# Fitting a minibinder to the strands of a Poribacteria cupin

The surface this binder covers is mostly beta strand, with an exposed spread of hydrophobic side chains and a few charged residues in the loops at its rim. It belongs to a cupin type-2 domain-containing protein from a Poribacteria bacterium, and the binder is a 91-residue miniprotein. All structures here are computed, and every effect on binding is estimated from those models rather than measured.

Target sequence: MTFGTVYINPGQANPRHMHPNCEEIIYILSGRCDHQLGDEWHALEAGMMLRIPRGVDHCARNTGWDAVRMIIAYSAPDRETIFYDD

Starting binder sequence: QSLLEQFKEQVTNFLKSQGYKESEIKFEGLKSPPPGVFAAIIAAMFDKIDILMTLEEAKKLYGIEESEDEKSITAKFNSKGKSYTFTLKKQ

In silico complex, binder last:
């Protein structure tokens, strides 16, 4: 299991990706983002958690004015990451 | 010992009690964790019930209680019929 912190600056997004060997939980500490989960988009703000099932493509998009800070957990210590050509 | 180091130690010990090896537990740039948030994340990882949840919903679902006094910060949670506690001592 891996625990960490992610920061996304205003106007930025992480690349769309998936983890074939683990699931992920994110929790929004501060800020807000639009989070892709497969074919769905979720508006997330401070106080919300999202579970990302194994193999589901996802990305976080900060369309706001403040940094997004989140706590992340992966179910594996050795996560694999696969990016998409977009 | 810093609050972050105490937290990492208690999470590690809890996960080892659940059958994880120390080599299966990693921390990557983790900062100042709210213990109740981590209790919710750990419980959600084990139970896998919902994709989207608020912390307040997780608190109700997993019996999460946070408290703080002059000496300590404590978070309690329930999983699989057992109660667990994280306690961090203030310096």
């Amino acid at each position: 299991m891996t625990f960490g912190t992610v920061y996304i600056n205003p106007g930025q997004a992480n690349p769309r990706h998936m983890h074939p060997n683990c699931e992920e939980i994110i929790y929004i500490l501060s800020g807000r983002c639009d989070h892709q989960l497969g074919d769905e988009w979720h508006a997330l703000e401070a106080g919300m958690m999202l579970r990302i099932p194994r193999g589901v493509d996802h990305c976080a998009r900060n369309t706001g004015w403040d940094a997004v800070r989140m706590i992340i957990a992966y179910s594996a210590p050795d996560r694999e990451t696969i990016f998409y050509d977009d | 010992q810093s609050l972050l180091e105490q937290f990492k130690e208690q999470v590690t010990n809890f996960l080892k009690s659940q059958g994880y090896k120390e080599s299966e537990i990693k921390f990557e740039g983790l900062k100042s964790p709210p213990p109740g948030v981590f209790a919710a994340i750990i419980a959600a990882m084990f139970d896998k019930i919902d994709i989207l949840m608020t912390l307040e919903e997780a608190k109700k679902l997993y019996g999460i209680e946070e408290s703080e006094d002059e000496k300590s910060i404590t978070a309690k949670f329930n999983s699989k019929g057992k109660s667990y506690t994280f306690t961090l001592k203030k310096q």

In the starting model, binder strand 1 pairs with the target's N-terminal strand around Met1 and Phe3, while binder strand 2 and its flanking residues pair with the target from Gly47 to Arg51. Between them, binder helix 2 lies across target residues including Ile25, Tyr27, Met49 and Ile71. Each trial mutates the incumbent, meaning the best design so far, and is compared with it.

## Strand 1, helix 2 and the adjoining loops

Trial 1 combines F27E in strand 1 with K48N in the loop after helix 2, and in this model the pair appears to leave the binder far worse at binding. Glu27 still touches target Phe3, as Phe27 does, but binder Leu15 and Ile42 lose hold of that ring. Asn48 trades the lysine's salt bridge with target Glu23 for a hydrogen bond and packing with target Arg51. A carboxylate in a hydrophobic cluster is the likelier culprit, although this trial cannot separate the two mutations.

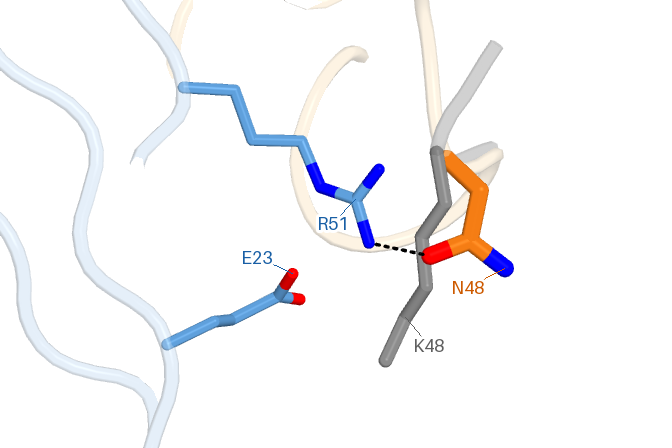
K48N beside target Glu23 and Arg51, with the old side chain gray, the new one orange and target residues blue, as in all the close-ups. Each close-up shows one of several predicted models, with close polar atoms joined by dashes; some don't hold up in repeat predictions, and the text doesn't count them.

Trial 2 makes P34R in the loop before helix 2, and the variant seems, by prediction, to bind more strongly than the incumbent. Pro34 packs on target Leu29, whereas Arg34 reaches both Leu29 and Ile71. Binder Leu30 meanwhile slips off target Gly4. The arginine forms no salt bridge with the target, so the benefit may come from its long aliphatic stem covering more hydrophobic surface. P34R is carried forward.

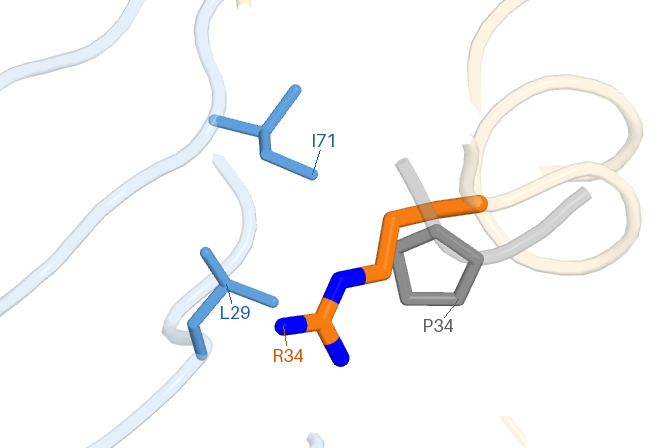
P34R with target Leu29 and Ile71.

Trial 3 places A44N in helix 2, and predicted binding comes out far weaker than for the incumbent. Ala44 only grazes target Ile25 and Met49, and with asparagine there the model cannot place the binder reliably. My inference is that the alanine's small size lets the helix sit close, while a larger polar group is hard to accommodate against nonpolar neighbors. A residue with little contact can still matter.

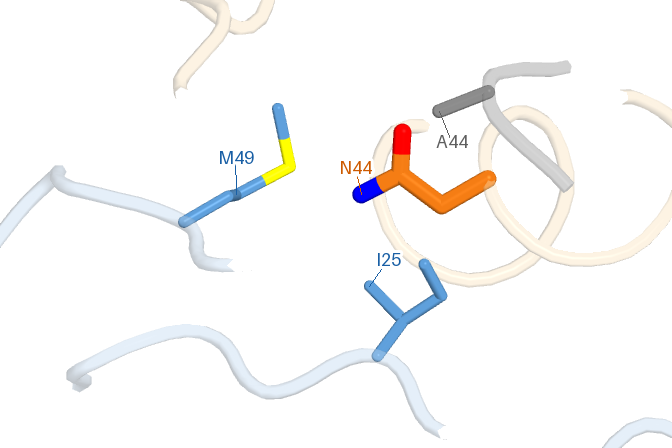
A44N with target Ile25 and Met49.

## Loop positions at the rim

Trial 4 introduces E24Q just before strand 1 and produces no net change in predicted binding. Gln24 keeps the main-chain hydrogen bond to target Met1 but gives up the glutamate's packing on target Pro77. Neither that packing nor the negative charge looks essential, and the incumbent keeps Glu24.

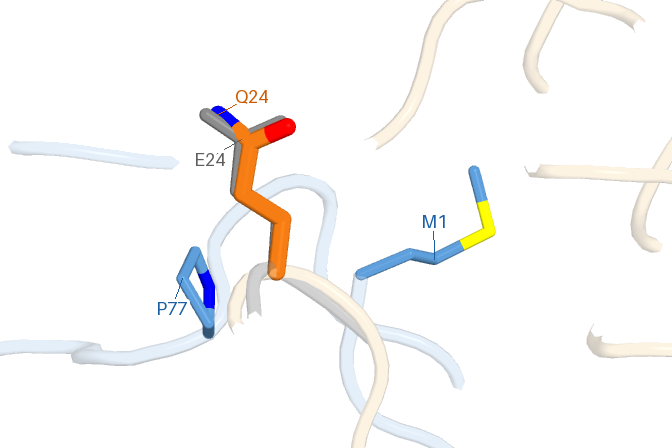
E24Q with target Met1 and Pro77.

Trial 5 tries E24F, which in this model appears to leave the binder worse at binding. Like the glutamate, Phe24 bonds through its backbone to target Met1 and rests against Pro77. The contacts do not explain the loss, though a bulky ring may suit this loop less well than a flexible polar side chain.

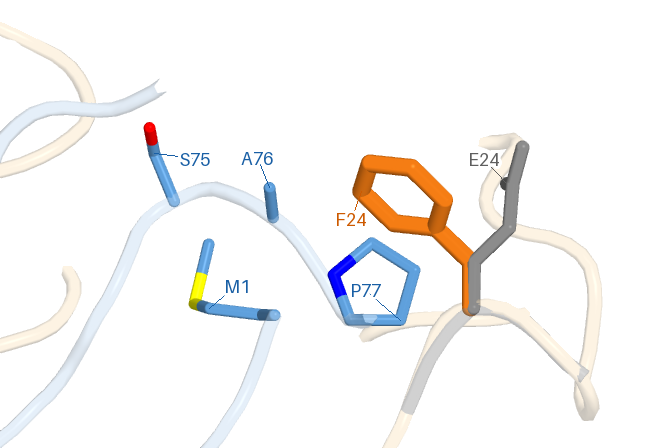
E24F with target Met1, Ser75, Ala76 and Pro77.

Trial 6 uses E24Y, and this variant also seems to bind less strongly than the incumbent in the prediction. The contacts with target Met1 and Pro77 again survive, and the added hydroxyl finds no partner on the target. Taken together, these substitutions suggest that position 24 tolerates losing its charge better than gaining a ring.

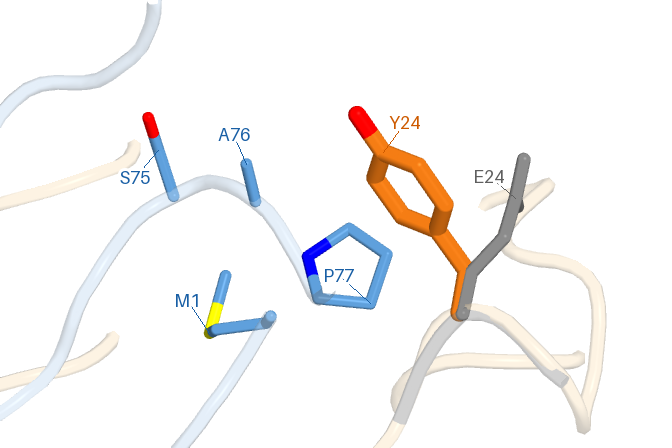
E24Y with target Met1, Ser75, Ala76 and Pro77.

Trial 7 makes D50A in the loop before strand 2, and computed binding comes out about equal to the incumbent's. Aspartate and alanine both merely brush target Arg51, while binder Ile51 picks up packing on target Pro53. An acid near an arginine can look important, but this one makes no salt bridge to it, which may be why removing it costs so little. Asp50 stays.

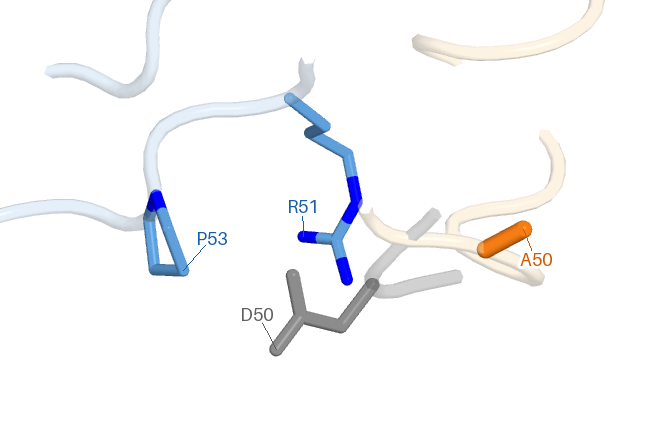
D50A with target Arg51 and Pro53.

## The paired strands and the helix between them

Trial 8 introduces E28R in strand 1 together with A40V in helix 2, producing a large loss in predicted binding. In the incumbent, Glu28 packs on target Thr2, bonds to the Phe3 backbone and forms a salt bridge with Arg79, while Ala40 sits against target Met49. The variant yields no trustworthy docked structure. Arginine would put like charges together, and valine could crowd the helix against Met49, but either or both could be responsible.

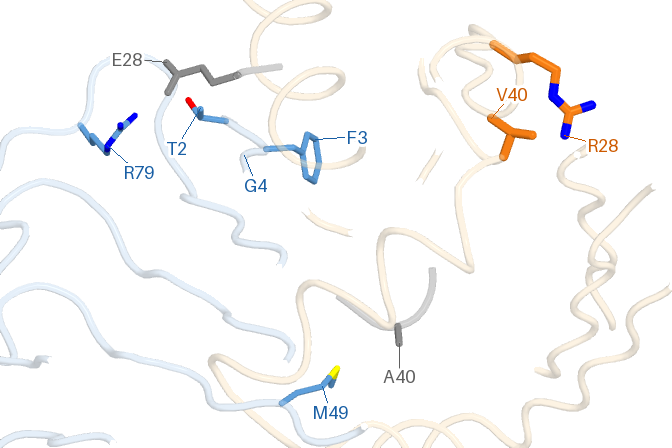
E28R and A40V laid onto the incumbent's pose, with target Thr2, Phe3, Gly4, Met49 and Arg79.

Trial 9 makes L52I in strand 2, and in this model the binder appears no better or worse at binding. Leu52 packs on target Met48 and Leu50, and Ile52 keeps Leu50 while exchanging Met48 for His42. An aliphatic side chain of the same size seems to serve equally well, so Leu52 remains.

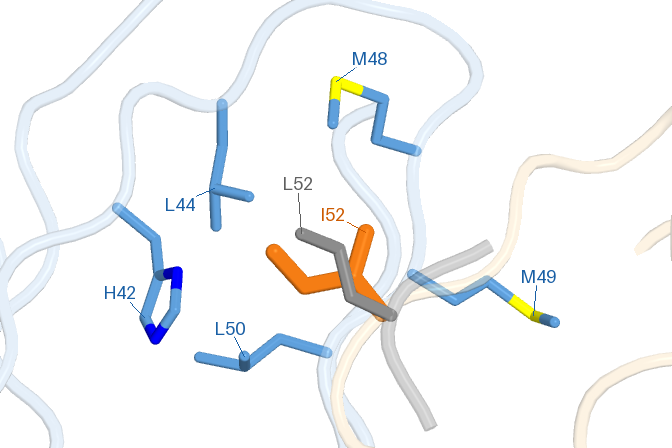
L52I with target His42, Leu44, Met48, Met49 and Leu50.

Trial 10 pairs E28R with A44E, and the variant is predicted to bind far less strongly than the incumbent. The model again fails to settle on a complex, so there are no new contacts to read. Besides removing the acidic partner of target Arg79, this pair puts a charge where Ala44 faces target Ile25 and Met49. The result fits the idea that position 44 should stay small and nonpolar, without isolating that effect.

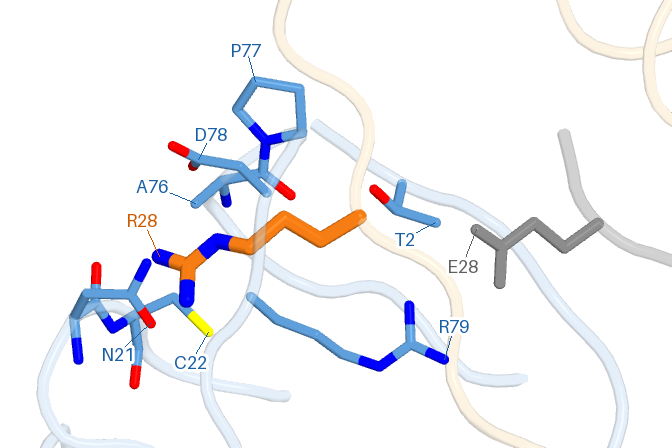
E28R from the double mutant laid onto the incumbent's pose, with target Thr2, Asn21, Cys22, Ala76, Pro77, Asp78 and Arg79.

Trial 11 combines E28R with L30V in the following loop, and modelled binding comes out weaker than for the incumbent. Arg28 keeps the contacts with target Thr2 and Phe3 and adds a backbone hydrogen bond to Thr5, but the Arg79 salt bridge is gone. Val30 packs on target Phe3 and Gly4, where Leu30 only skims Thr5. Elsewhere, binder Phe46 gains target Met1 and binder Arg34 loses target Ile71.

The charge reversal plausibly outweighs the new packing, although E28R is never tested alone. Because this variant still docks, the mutations at positions 40 and 44 probably contribute to the larger losses in trials 8 and 10.

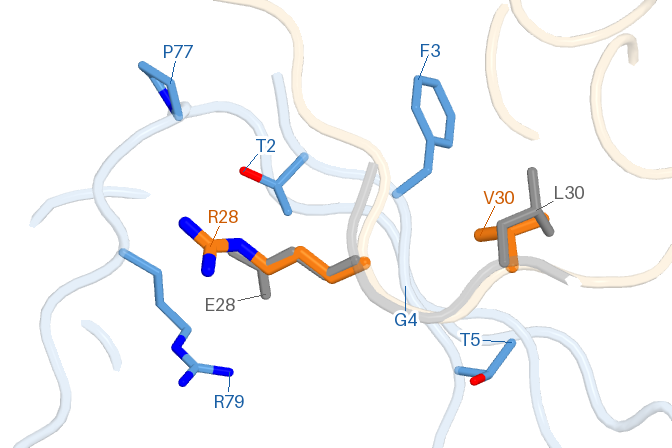
E28R and L30V with target Thr2, Phe3, Gly4, Thr5, Pro77 and Arg79.

## Around target Met1 and Phe3

Trial 12 introduces L15Q into helix 1 and produces a loss in predicted binding. Leu15 packs on both target Met1 and Phe3, whereas Gln15 hardly reaches Met1. Binder Tyr20 also leaves Met1, and binder Ile41 leaves target Ile71. A polar amide appears to be a poor substitute in this greasy cluster, with effects that spread to other side chains.

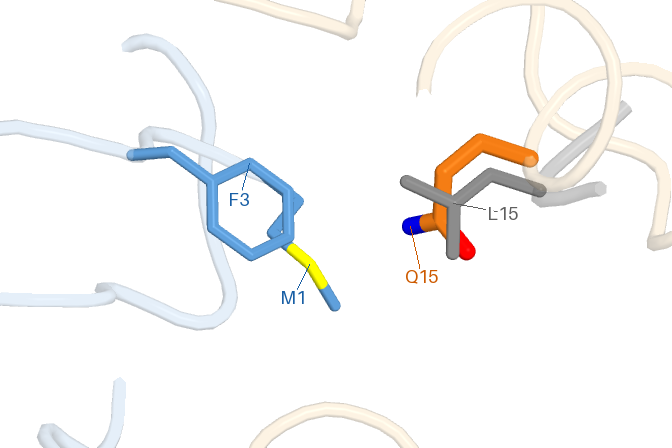
L15Q with target Met1 and Phe3.

Trial 13 makes F27I, which in this model appears to leave the binder worse at binding. Phe27 packs on target Phe3, but the smaller isoleucine makes only glancing contact. Binder Val11 and Leu15 lose Phe3 too, and binder Glu28 loses its packing on target Thr2. Hydrophobicity alone seems insufficient here. Both replacements of Phe27 come with Leu15 losing Phe3, suggesting that the binder's ring helps organize the pocket.

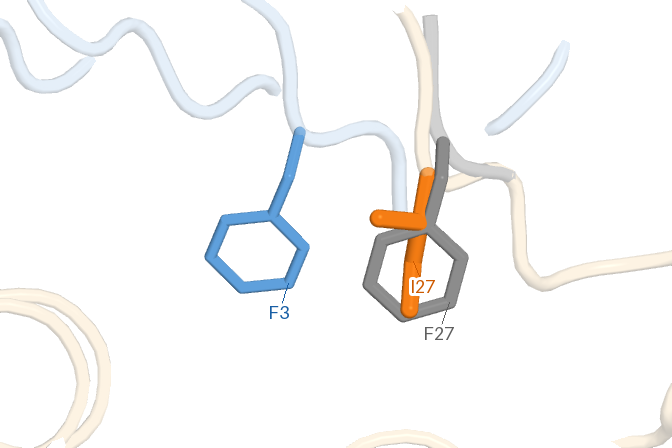
F27I with target Phe3.

Trial 14 combines M45K in helix 2 with D50Y, and the variant seems to bind far less strongly in the prediction. Met45 nestles among target Glu23, Ile25, Ala73, Tyr74 and Ser75, while Asp50 has only marginal contact with Arg51. No dependable pose emerges for the variant. I suspect the cost of burying lysine's charge in the methionine's place. However, tolerance of alanine at position 50 does not establish tolerance of tyrosine, so the blame stays unassigned.

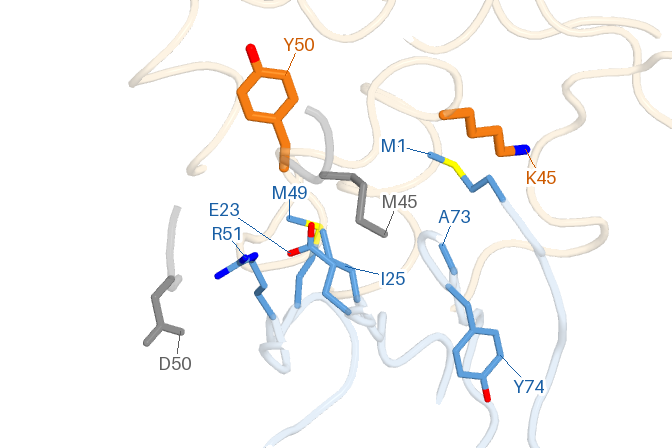
M45K and D50Y laid onto the incumbent's pose, with target Met1, Glu23, Ile25, Met49, Arg51, Ala73 and Tyr74.

## From helix 2 into strand 2

Trial 15 makes I49K in the loop after helix 2, and predicted binding comes out stronger than for the incumbent. Both side chains sit at the fringe of the interface, scarcely touching target Arg51, so the contacts do not account for the gain. Lysine may simply suit a solvent-facing loop better than isoleucine. I49K is carried forward alongside P34R.

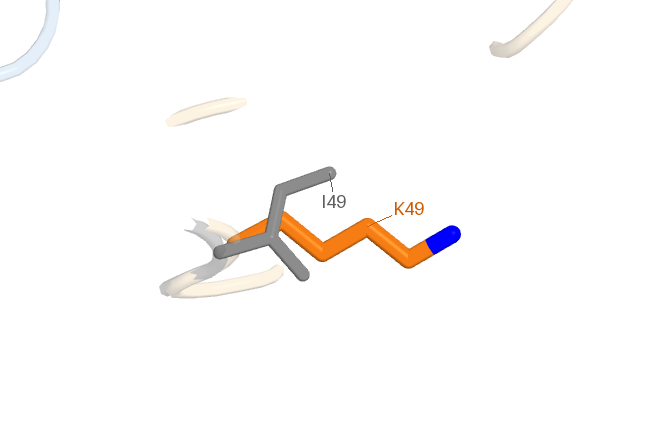
I49K, with no target residue close enough to be drawn.

Trial 16 introduces L52F and produces a loss in computed binding. Leu52 now packs on target His42 and Leu50, and Phe52 extends this to Leu44 and Met48. At the other strand pairing, however, binder Gly29 loses its backbone hydrogen bond to target Thr5. The ring may earn its extra contacts by shifting how the whole binder sits.

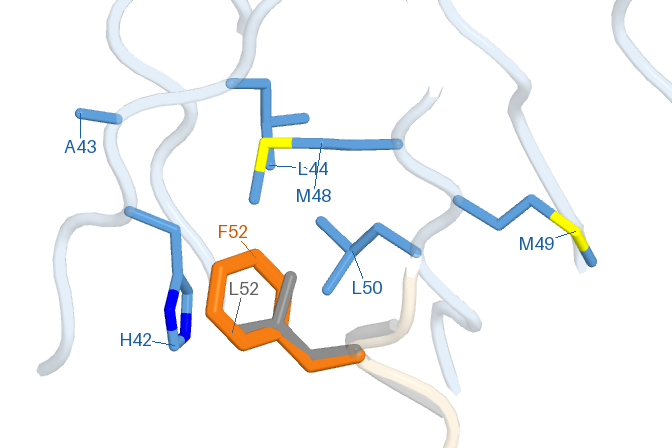
L52F with target His42, Ala43, Leu44, Met48, Met49 and Leu50.

Trial 17 pairs F38I in helix 2 with K48P, and in this model the binder appears better at binding. Phe38 touches target Phe3 and Ile71, while Ile38 keeps only Phe3. Binder Leu30 gains both of those target residues, and binder Val37 gains Ile71 as binder Ile41 loses it. Pro48 gives up the salt bridge with target Glu23 and packs on Arg51.

The smaller residue at 38 may let its neighbors close in, and proline may stiffen the loop, but neither mutation can take the credit alone. The Glu23 salt bridge is evidently dispensable in this setting, which strengthens the suspicion of F27E in trial 1. Both mutations join the incumbent.

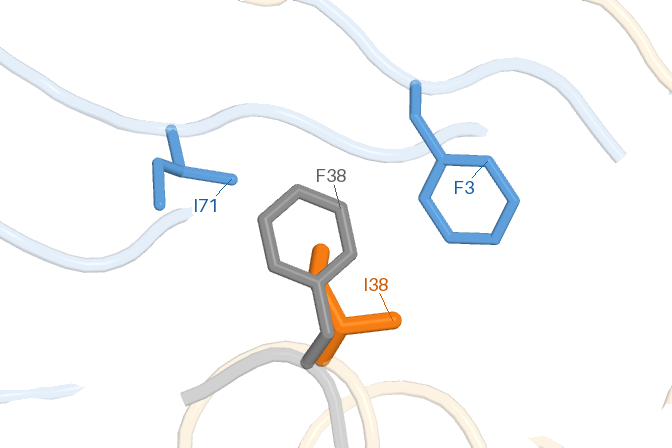
F38I with target Phe3 and Ile71.

Trial 18 revisits L52I on this new background, and the variant is predicted to bind about as strongly as the incumbent. Leu52 packs on target Met48 and Leu50, while Ile52 contacts His42, Leu44 and Leu50. As before, the isomers seem to use this patch differently to much the same effect, and leucine stays.

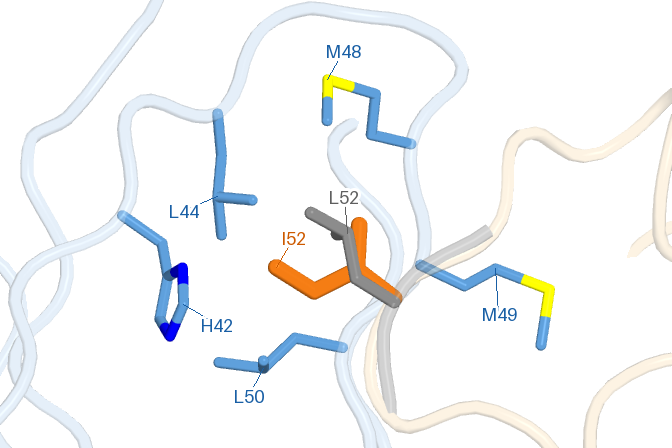
L52I on the updated incumbent, with target His42, Leu44, Met48, Met49 and Leu50.

Trial 19 revisits L52F, and modelled binding comes out weaker than for the incumbent. Phe52 keeps target Met48 and Leu50 and adds Leu44, but binder Leu30 loses target Ile71. On both backgrounds, then, a local gain accompanies a loss elsewhere, which suggests that the ring is too bulky for the overall fit.

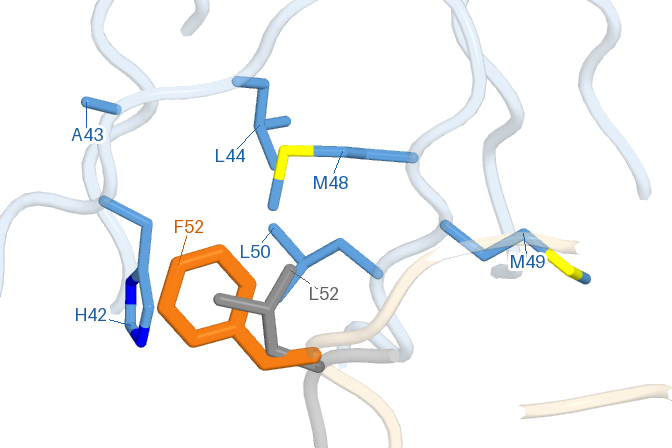
L52F on the updated incumbent, with target His42, Ala43, Leu44, Met48, Met49 and Leu50.

## What the target wants from a binder

The best design is the one from trial 17, carrying P34R, F38I, K48P and I49K. It is predicted to bind far better than the starting design, and its interface is modelled with confidence.

Final binder sequence: QSLLEQFKEQVTNFLKSQGYKESEIKFEGLKSPRPGVIAAIIAAMFDPKDILMTLEEAKKLYGIEESEDEKSITAKFNSKGKSYTFTLKKQ

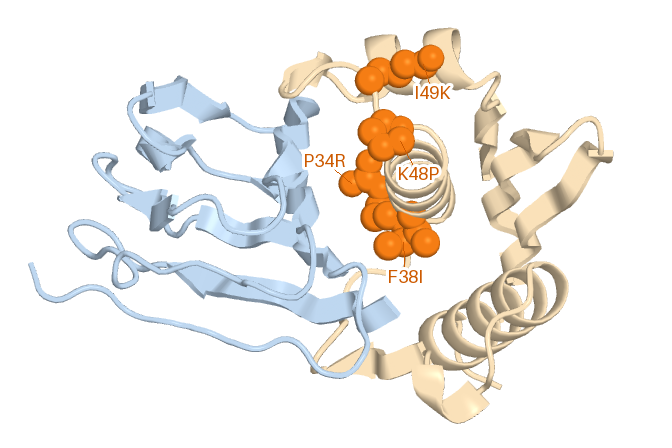
The whole final complex, with the target pale blue, the binder pale orange and the side chains that differ from the start shown as orange spheres.

The predictions favor a binder that pairs with both target strands and fills the hydrophobic surface between them. Backbone hydrogen bonds hold binder residues 24 to 31 against target Met1, Phe3 and Thr5, and binder Ile51, Met53 and Leu55 against target Arg51, Met49 and Gly47. Target Phe3 is the hub of the packing, surrounded by binder Val11, Leu15, Phe27, Leu30, Ile38 and Ile42. Here the models prefer an aromatic ring at 27 and a hydrophobic side chain at 15.

Along helix 2, they favor alanine at 44. Keeping Ala40, Met45 and the acidic Glu28 opposite target Arg79 also looks prudent, though that evidence comes from paired mutations. Leucine or isoleucine suits position 52, and glutamate or glutamine suits 24. Arg34 reaching target Ile71, Lys49 in the loop, and Ile38 together with Pro48 all improve predicted binding.

The predictions argue against polar or charged groups in the hydrophobic center, larger side chains where helix 2 lies close to the target, and aromatic rings at 24 or 52, even when a ring adds contacts of its own.